Scientist: The target is pyrroloquinoline quinone biosynthesis protein PqqD, from Calotrichaceae: MFNSMINHNCPRLVKGARLFWDDVRQQKFLLFPEGALVLNNTSWDILQLCDGRHTVTDIVGILSAEYSHPNIEPDVLKLLNKITERGFLYYDPSSI

The starting nanobody, with each chain numbered sequentially: QVQLVESGGGLAKPGGSLRLSCVATGTIFDVLLTGWYRQAPGKDRELVAEIMSNGGTDYADSVKGRFTISRDDAKNAVYLQMSDLKSEDTAVYYCNILRLPNPDDETEGMMYWGQGTRVTVSS

Predicted structure:
Amino acid sequence: MFNSMINHNCPRLVKGARLFWDDVRQQKFLLFPEGALVLNNTSWDILQLCDGRHTVTDIVGILSAEYSHPNIEPDVLKLLNKITERGFLYYDPSSI
Amino acid sequence: QVQLVESGGGLAKPGGSLRLSCVATGTIFDVLLTGWYRQAPGKDRELVAEIMSNGGTDYADSVKGRFTISRDDAKNAVYLQMSDLKSEDTAVYYCNILRLPNPDDETEGMMYWGQGTRVTVSS
């Protein structure tokens, strides 16, 4: 179950963290000043929507529809928590 | 232990040129990305140029057409040719190298940074 404050916030990658595709090795990364994390396809897709303009609820809805997956919410929350714990996400308030 | 040593900085006049070098000591395998950043006093460190393992390059808009990045894997070196220097290019320049994670047992690669070389452009 979402924390109601997180559901209305818009995650955004912090300055200095960016997504990077290596076509030589067919690998997806999150780059940051101390290194890089290897990303699977789901993590990559979630973080591409972390632009400060999608709420967590929006991200869940978009990817649930795209994957035809009945319950992607736990995967989204797990990844967002992991990346937030690393200090790579900032949460903007929804502009409603 | 990998260490990066930058050199080639110094004083230049506007319109001048400098060539920065960054040489890695130690054994470096599977470099994904290497590049140059700069930091002027009171400003955040910013990307200047980077070159990827596929040979692709990316440049900050402020240096496009004036700076060229290159790498020499046989020498474990990366270079920044700076031409048409401007006073706003004054900064400490840092090189970096991203080592890929070992796919069997690592999920993170390591970024190594040099100590920096100072470039001053003044009339």
């Amino acid at each position: 179950m979402f924390n109601s404050m997180i559901n209305h916030n818009c995650p955004r990658l912090v300055k200095g963290a960016r997504l990077f595709w290596d076509d030589v090795r067919q690998q997806k990364f999150l780059l940051f000043p101390e290194g890089a994390l290897v990303l699977n396809n789901t993590s990559w897709d979630i973080l591409q929507l972390c632009d400060g303009r999608h709420t967590v609820t929006d991200i869940v809805g978009i990817l649930s529809a795209e994957y035809s997956h009945p319950n992607i919410e736990p995967d989204v929350l797990k990844l967002l928590n992991k990346i937030t714990e690393r200090g790579f996400l900032y949460y903007d308030p929804s502009s409603i | 232990q990998v260490q990066l040593v930058e050199s080639g900085g110094g004083l230049a006049k506007p319109g001048g040129s400098l060539r920065l070098s960054c040489v890695a000591t130690g054994t470096i395998f599977d470099v994904l990305l290497t590049g140059w950043y700069r930091q002027a006093p009171g400003k955040d460190r910013e990307l200047v140029a980077e070159i990827m393992s596929n040979g692709g390059t990316d440049y900050a808009d402020s240096v496009k057409g004036r700076f060229t990045i290159s790498r020499d894997d046989a020498k474990n070196a990366v270079y920044l040719q700076m031409s048409d220097l401007k006073s706003e290019d004054t900064a400490v320049y840092y090189c970096n190298i991203l080592r890929l994670p070992n796919p069997d047992d690592e999920t993170e690669g390591m970024m190594y940074w040099g100590q920096g070389t100072r470039v001053t452009v003044s009339s």

Colleague: Every structure and binding effect we discuss is a computational prediction, not a measurement.

Scientist: How do the binder substitutions N54R and M111H fare together?

Colleague: In CDR2, N54 hydrogen-bonds to target D23. In CDR3, M111 rests against target P33 and E34, bonding backbone to backbone with E34. The candidate scores below the starting design, which remains the working design. No reliable pose emerges, and either substitution could be responsible.

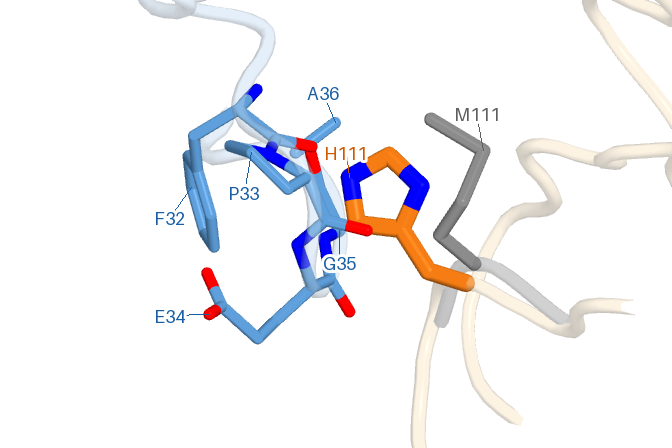
M111H overlaid on the earlier pose near target P33 and E34, with the old side chain gray, the new one orange and target residues blue. In every panel, a dashed line is a polar contact in that particular model; the discussion ignores those that don't recur across predictions.

Scientist: What about E108T in CDR3?

Colleague: E108 lies against target L37 and forms a salt bridge with target R86. Threonine scores below the working design. Its placement is uncertain, but a short, neutral side chain presumably gives up that charge pairing.

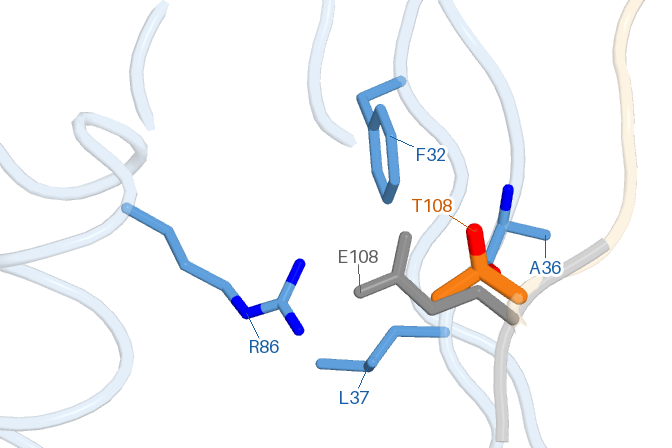
E108T near target L37 and R86.

Scientist: And N54M with G109Y?

Colleague: N54 bonds to target D23, while G109 in CDR3 shares a backbone hydrogen bond with target A36. This pair scores below the working design, with no dependable pose. Tyrosine might crowd the backbone pairing, though its effect is not separated from methionine's.

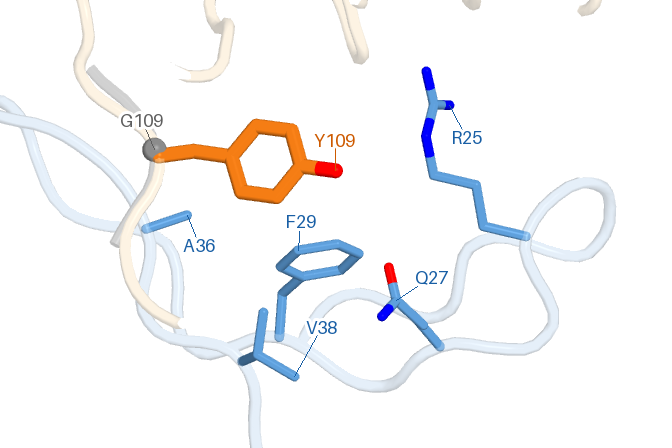
G109Y near target F29, A36 and V38.

Scientist: What does G56R do in CDR2?

Colleague: G56 has no consistent contact with the target. The candidate scores above the working design and replaces it. R56 makes a salt bridge with target D23, a likely source of the gain. Binder N54 loses its bond to that aspartate, while binder Y37 gains a hydrogen bond to target R18 and binder M52 meets target D22.

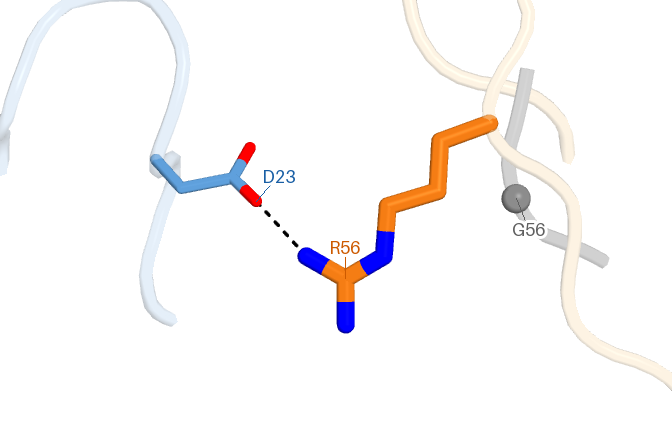
G56R beside target D23.

Scientist: With R56 in place, what about E108W?

Colleague: E108 still touches target L37 and pairs with target R86. Tryptophan scores far below the working design, and the complex cannot be placed reliably. Both a small and a large neutral residue do poorly here, suggesting that the negative charge matters.

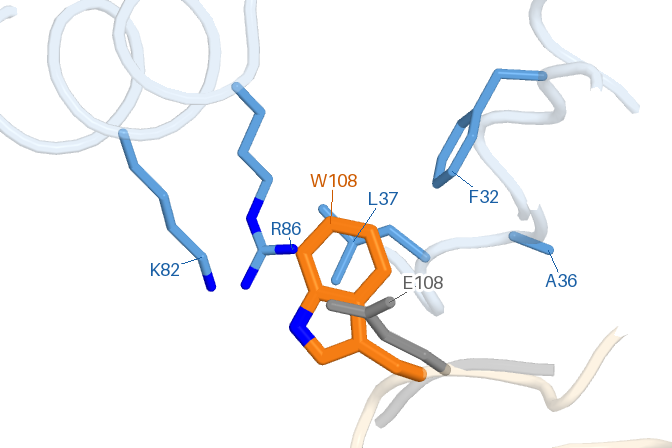
E108W near target F32, L37 and R86.

Scientist: Suppose CDR3 takes L100Y and M110K.

Colleague: L100 leans on target R25, and M110 only grazes target E34 and G35. Together the substitutions score above the working design, so both are kept. Y100 hydrogen-bonds to target D22 and lies against target D22, R25 and F29, while binder D30 gains a salt bridge with that arginine. K110 remains peripheral. Tyrosine's ring and hydroxyl plausibly suit this partly aromatic, partly charged patch, but neither substitution is tested alone.

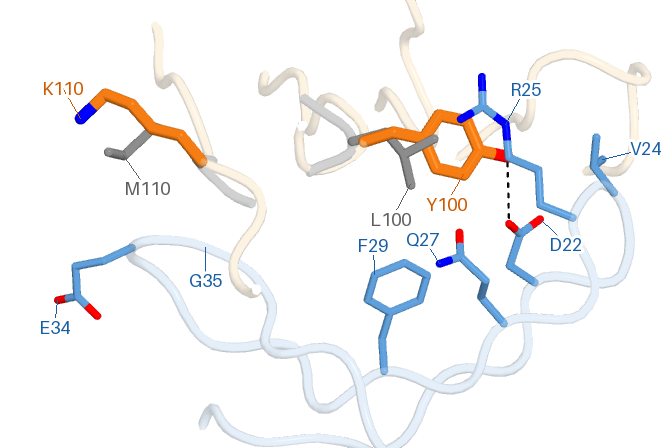
L100Y and M110K with target D22, R25, F29, E34 and G35.

Scientist: How about E50V with P101I?

Colleague: E50 in CDR2 forms a salt bridge with target R18, and P101 in CDR3 sits against target F29. The result scores far below the working design and gives no trustworthy pose. Losing the charge, the proline's rigidity or both could explain it.

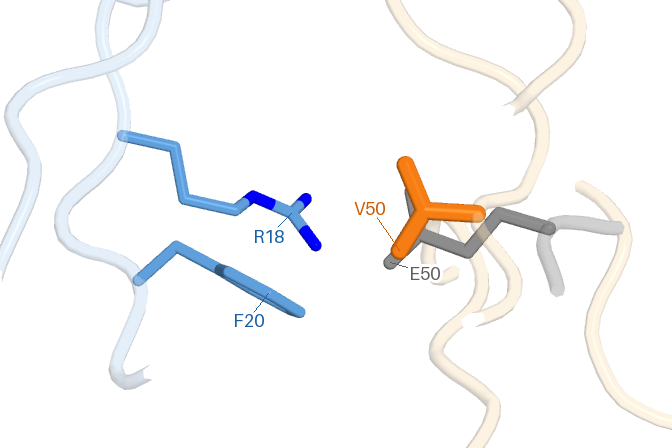
E50V near target R18 and F20.

Scientist: And S53P with T107L?

Colleague: S53 in CDR2 just brushes target V24, as T107 in CDR3 does target A36, L37 and V38. This candidate scores about level with the working design, and neither substitution is kept. P53 stays marginal, while L107 contacts target V38 and bonds to it backbone to backbone. Those contacts bring no evident net benefit.

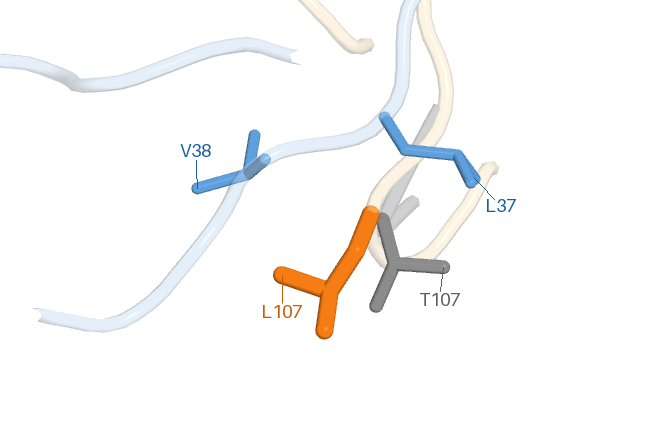
T107L beside target L37 and V38.

Scientist: What happens with P101Y alone?

Colleague: It replaces the proline resting on target F29, and it scores far below the working design. Y101 finds no lasting contact. Neighbouring binder Y100 loses its hydrogen bond and packing with target D22 and picks up target Q27, so proline probably shapes the loop that positions Y100.

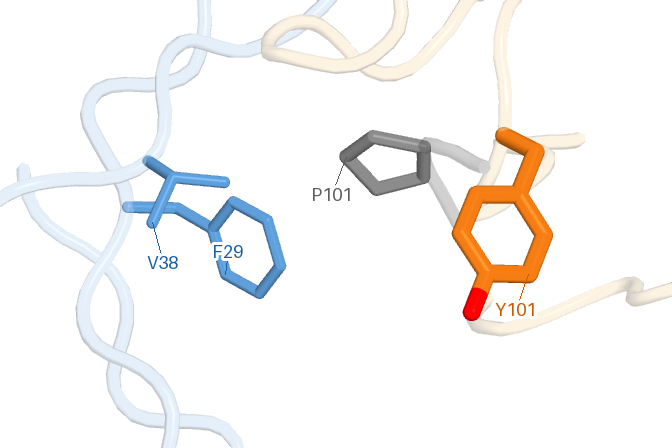
P101Y near target F29 and V38.

Scientist: What if Y100P accompanies E108T?

Colleague: Y100 engages target D22, R25 and F29, and E108 engages target L37 and R86. The combination scores far below the working design. No pose is convincing. E108T is already unfavorable alone in an earlier design, and removing tyrosine's ring and hydroxyl may add to the cost.

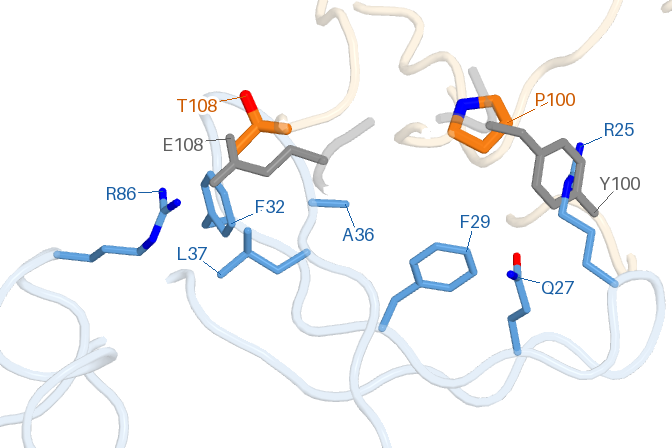
Y100P and E108T with target R25, F29, L37 and R86.

Scientist: How does G109A compare?

Colleague: G109 makes the backbone hydrogen bond to target A36. Alanine scores above the working design and is carried forward. The same bond persists, so the contacts do not explain the gain. A methyl group may steady the backbone without the bulk of the earlier tyrosine.

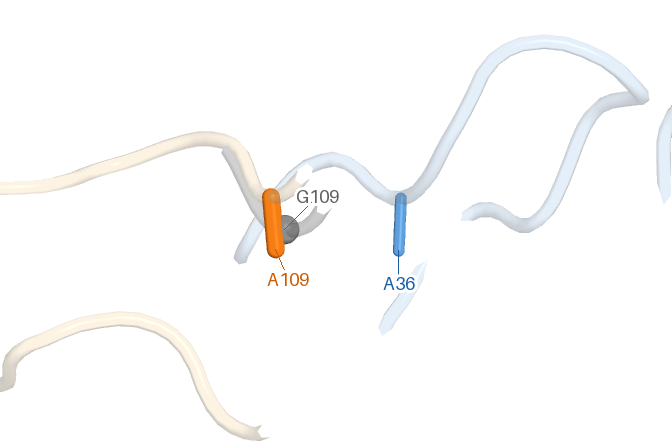
G109A beside target A36.

Scientist: What about Y100T with T107W?

Colleague: Y100 now touches target D22 and R25, hydrogen-bonding to the former, and T107 pairs its backbone with target V38. The candidate scores far below the working design. T100 touches and bonds to target R25 but loses D22, while W107 keeps the backbone bond and adds packing on target V38. Binder L32 and S53 gain contacts with target R25, and binder L98 leaves target G35. Losing tyrosine may outweigh the additions, though tryptophan could also contribute.

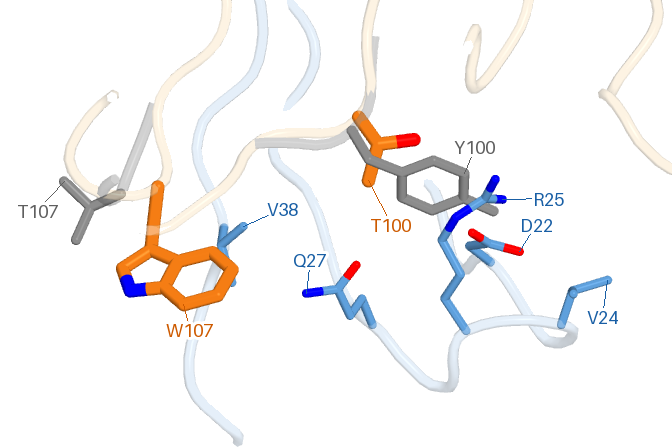
Y100T and T107W with target D22, R25 and V38.

Scientist: In CDR1, how do D30N and L33F fare?

Colleague: D30 forms a salt bridge with target R25, and L33 sits against target F20. They give way to a pair that scores below the working design. N30 hardly reaches target R25, while F33 touches target F20 and L31. The lost charge pairing is a plausible cost, but so is the larger ring.

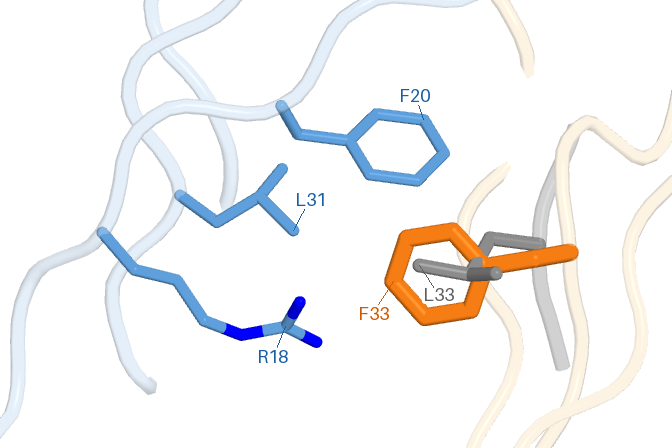
L33F near target R18, F20 and L31.

Scientist: And L32K in the same loop?

Colleague: L32 nestles against target D22 and F29. With lysine there, the candidate scores far below the working design. K32 lies against target R25, putting positive charges close together, and binder P101 loses target F29 and V38. Repulsion and lost hydrophobic packing are the likely reasons.

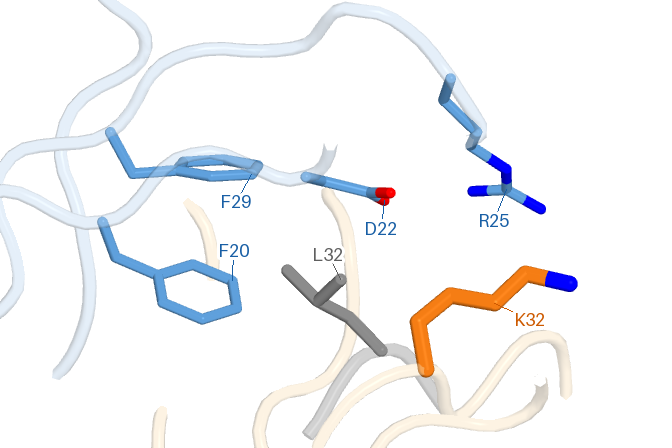
L32K near target D22, R25 and F29.

Scientist: What does E50D do?

Colleague: E50 pairs with target R18. Aspartate scores far below the working design, although the salt bridge survives. Binder D58 also pairs with target R18, and binder M52 and N54 gain target L31 and F20, respectively. Meanwhile binder L32, L33 and N54 lose their respective contacts with target D22, F20 and D23. The shorter side chain may keep its partner only by shifting the interface.

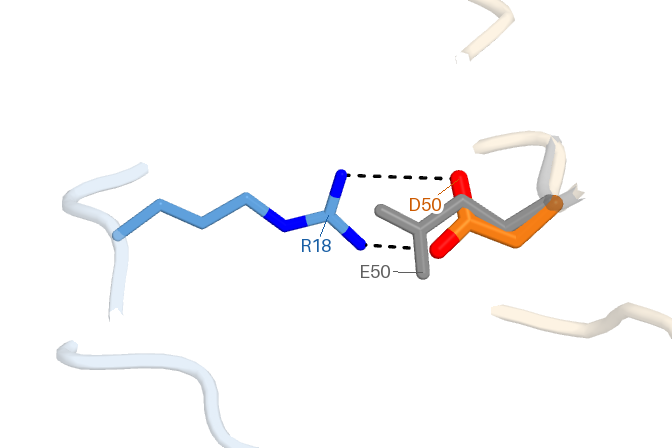
E50D beside target R18, with the earlier binder overlaid on the new pose.

Scientist: How about M111D?

Colleague: M111 covers target P33 and E34 and bonds to the latter's backbone. This candidate scores far below the working design. Its pose is unresolved, but aspartate would remove nonpolar packing and could repel target E34.

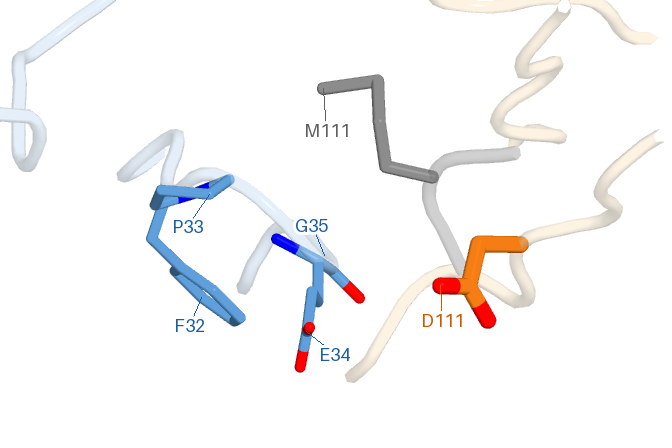
M111D near target P33 and E34.

Scientist: And P101M?

Colleague: P101 now touches target F29 and V38. Methionine scores below the working design and makes no stable contact. Binder Y100 loses its bond to target D22, binder L32 trades target D22 for R25, and binder D30 loses its salt bridge, although Y100 gains target F29. As with tyrosine here, the loop seems to depend on proline's constraint.

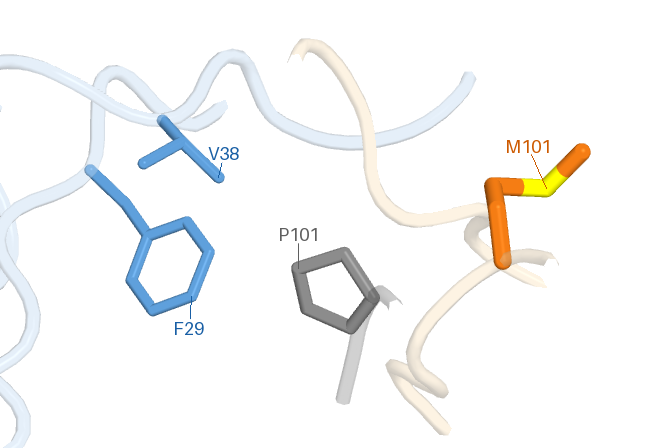
P101M near target F29 and V38.

Scientist: What does L33F do by itself?

Colleague: L33 rests on target F20. The substitution scores below the working design. F33 contacts target L31 instead, suggesting that leucine fits this spot better. The earlier pair's decline therefore need not come from D30N.

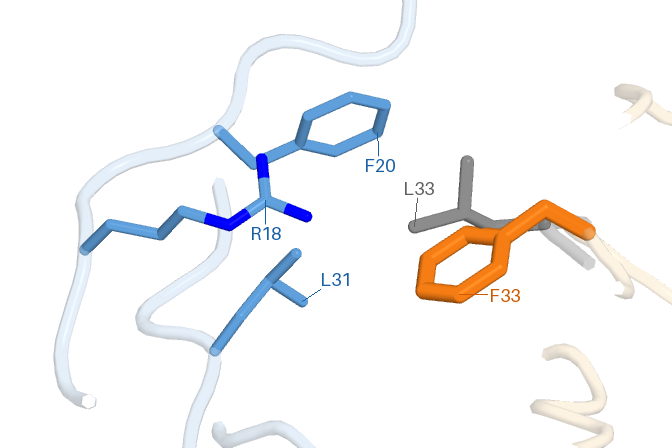
L33F alone, near target R18, F20 and L31.

Scientist: Which design comes out best overall?

Colleague: The one carrying G56R, L100Y, M110K and G109A: QVQLVESGGGLAKPGGSLRLSCVATGTIFDVLLTGWYRQAPGKDRELVAEIMSNGRTDYADSVKGRFTISRDDAKNAVYLQMSDLKSEDTAVYYCNILRYPNPDDETEAKMYWGQGTRVTVSS

It scores far above the start, and its predicted interface is moderately confident. In that model binder N54 again bonds to target D23, and the R56 salt bridge is not among the steady contacts, so that explanation remains tentative.

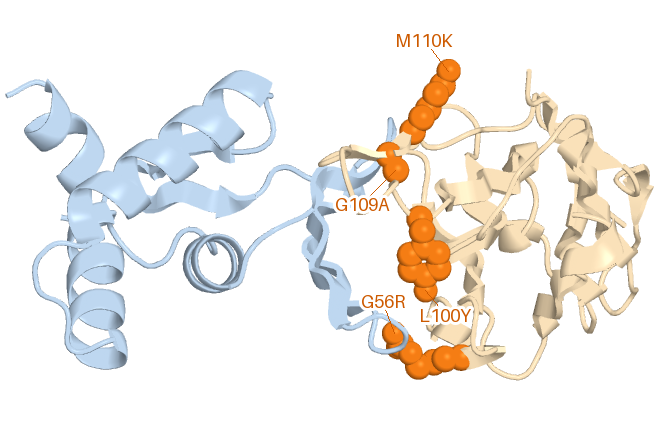
The final complex, with the target pale blue, the binder pale orange and side chains that differ from the start as orange spheres.

Scientist: So what does this target want from a binder?

Colleague: The predictions favor acidic residues facing its positive charges. The best-supported cases are binder E50 at target R18, where glutamate's length appears important, and binder E108 at target R86. Binder D30 and D44 also pair with target R25 and K15, though neither is tested alone.

They also favor CDR3 running backbone to backbone along the target, with binder T107, A109 and M111 bonding to target V38, A36 and E34. Alanine is preferred at 109, and nonpolar methionine at 111. Around target F20, D22, R25 and F29, the favored binder has leucines at 32 and 33, tyrosine at 100 and proline at 101. Arginine is preferred over glycine at binder position 56.

They disfavor shortening binder E50, neutralizing E108 or replacing P101, as well as a positive charge at 32, phenylalanine at 33 and a negative charge at 111.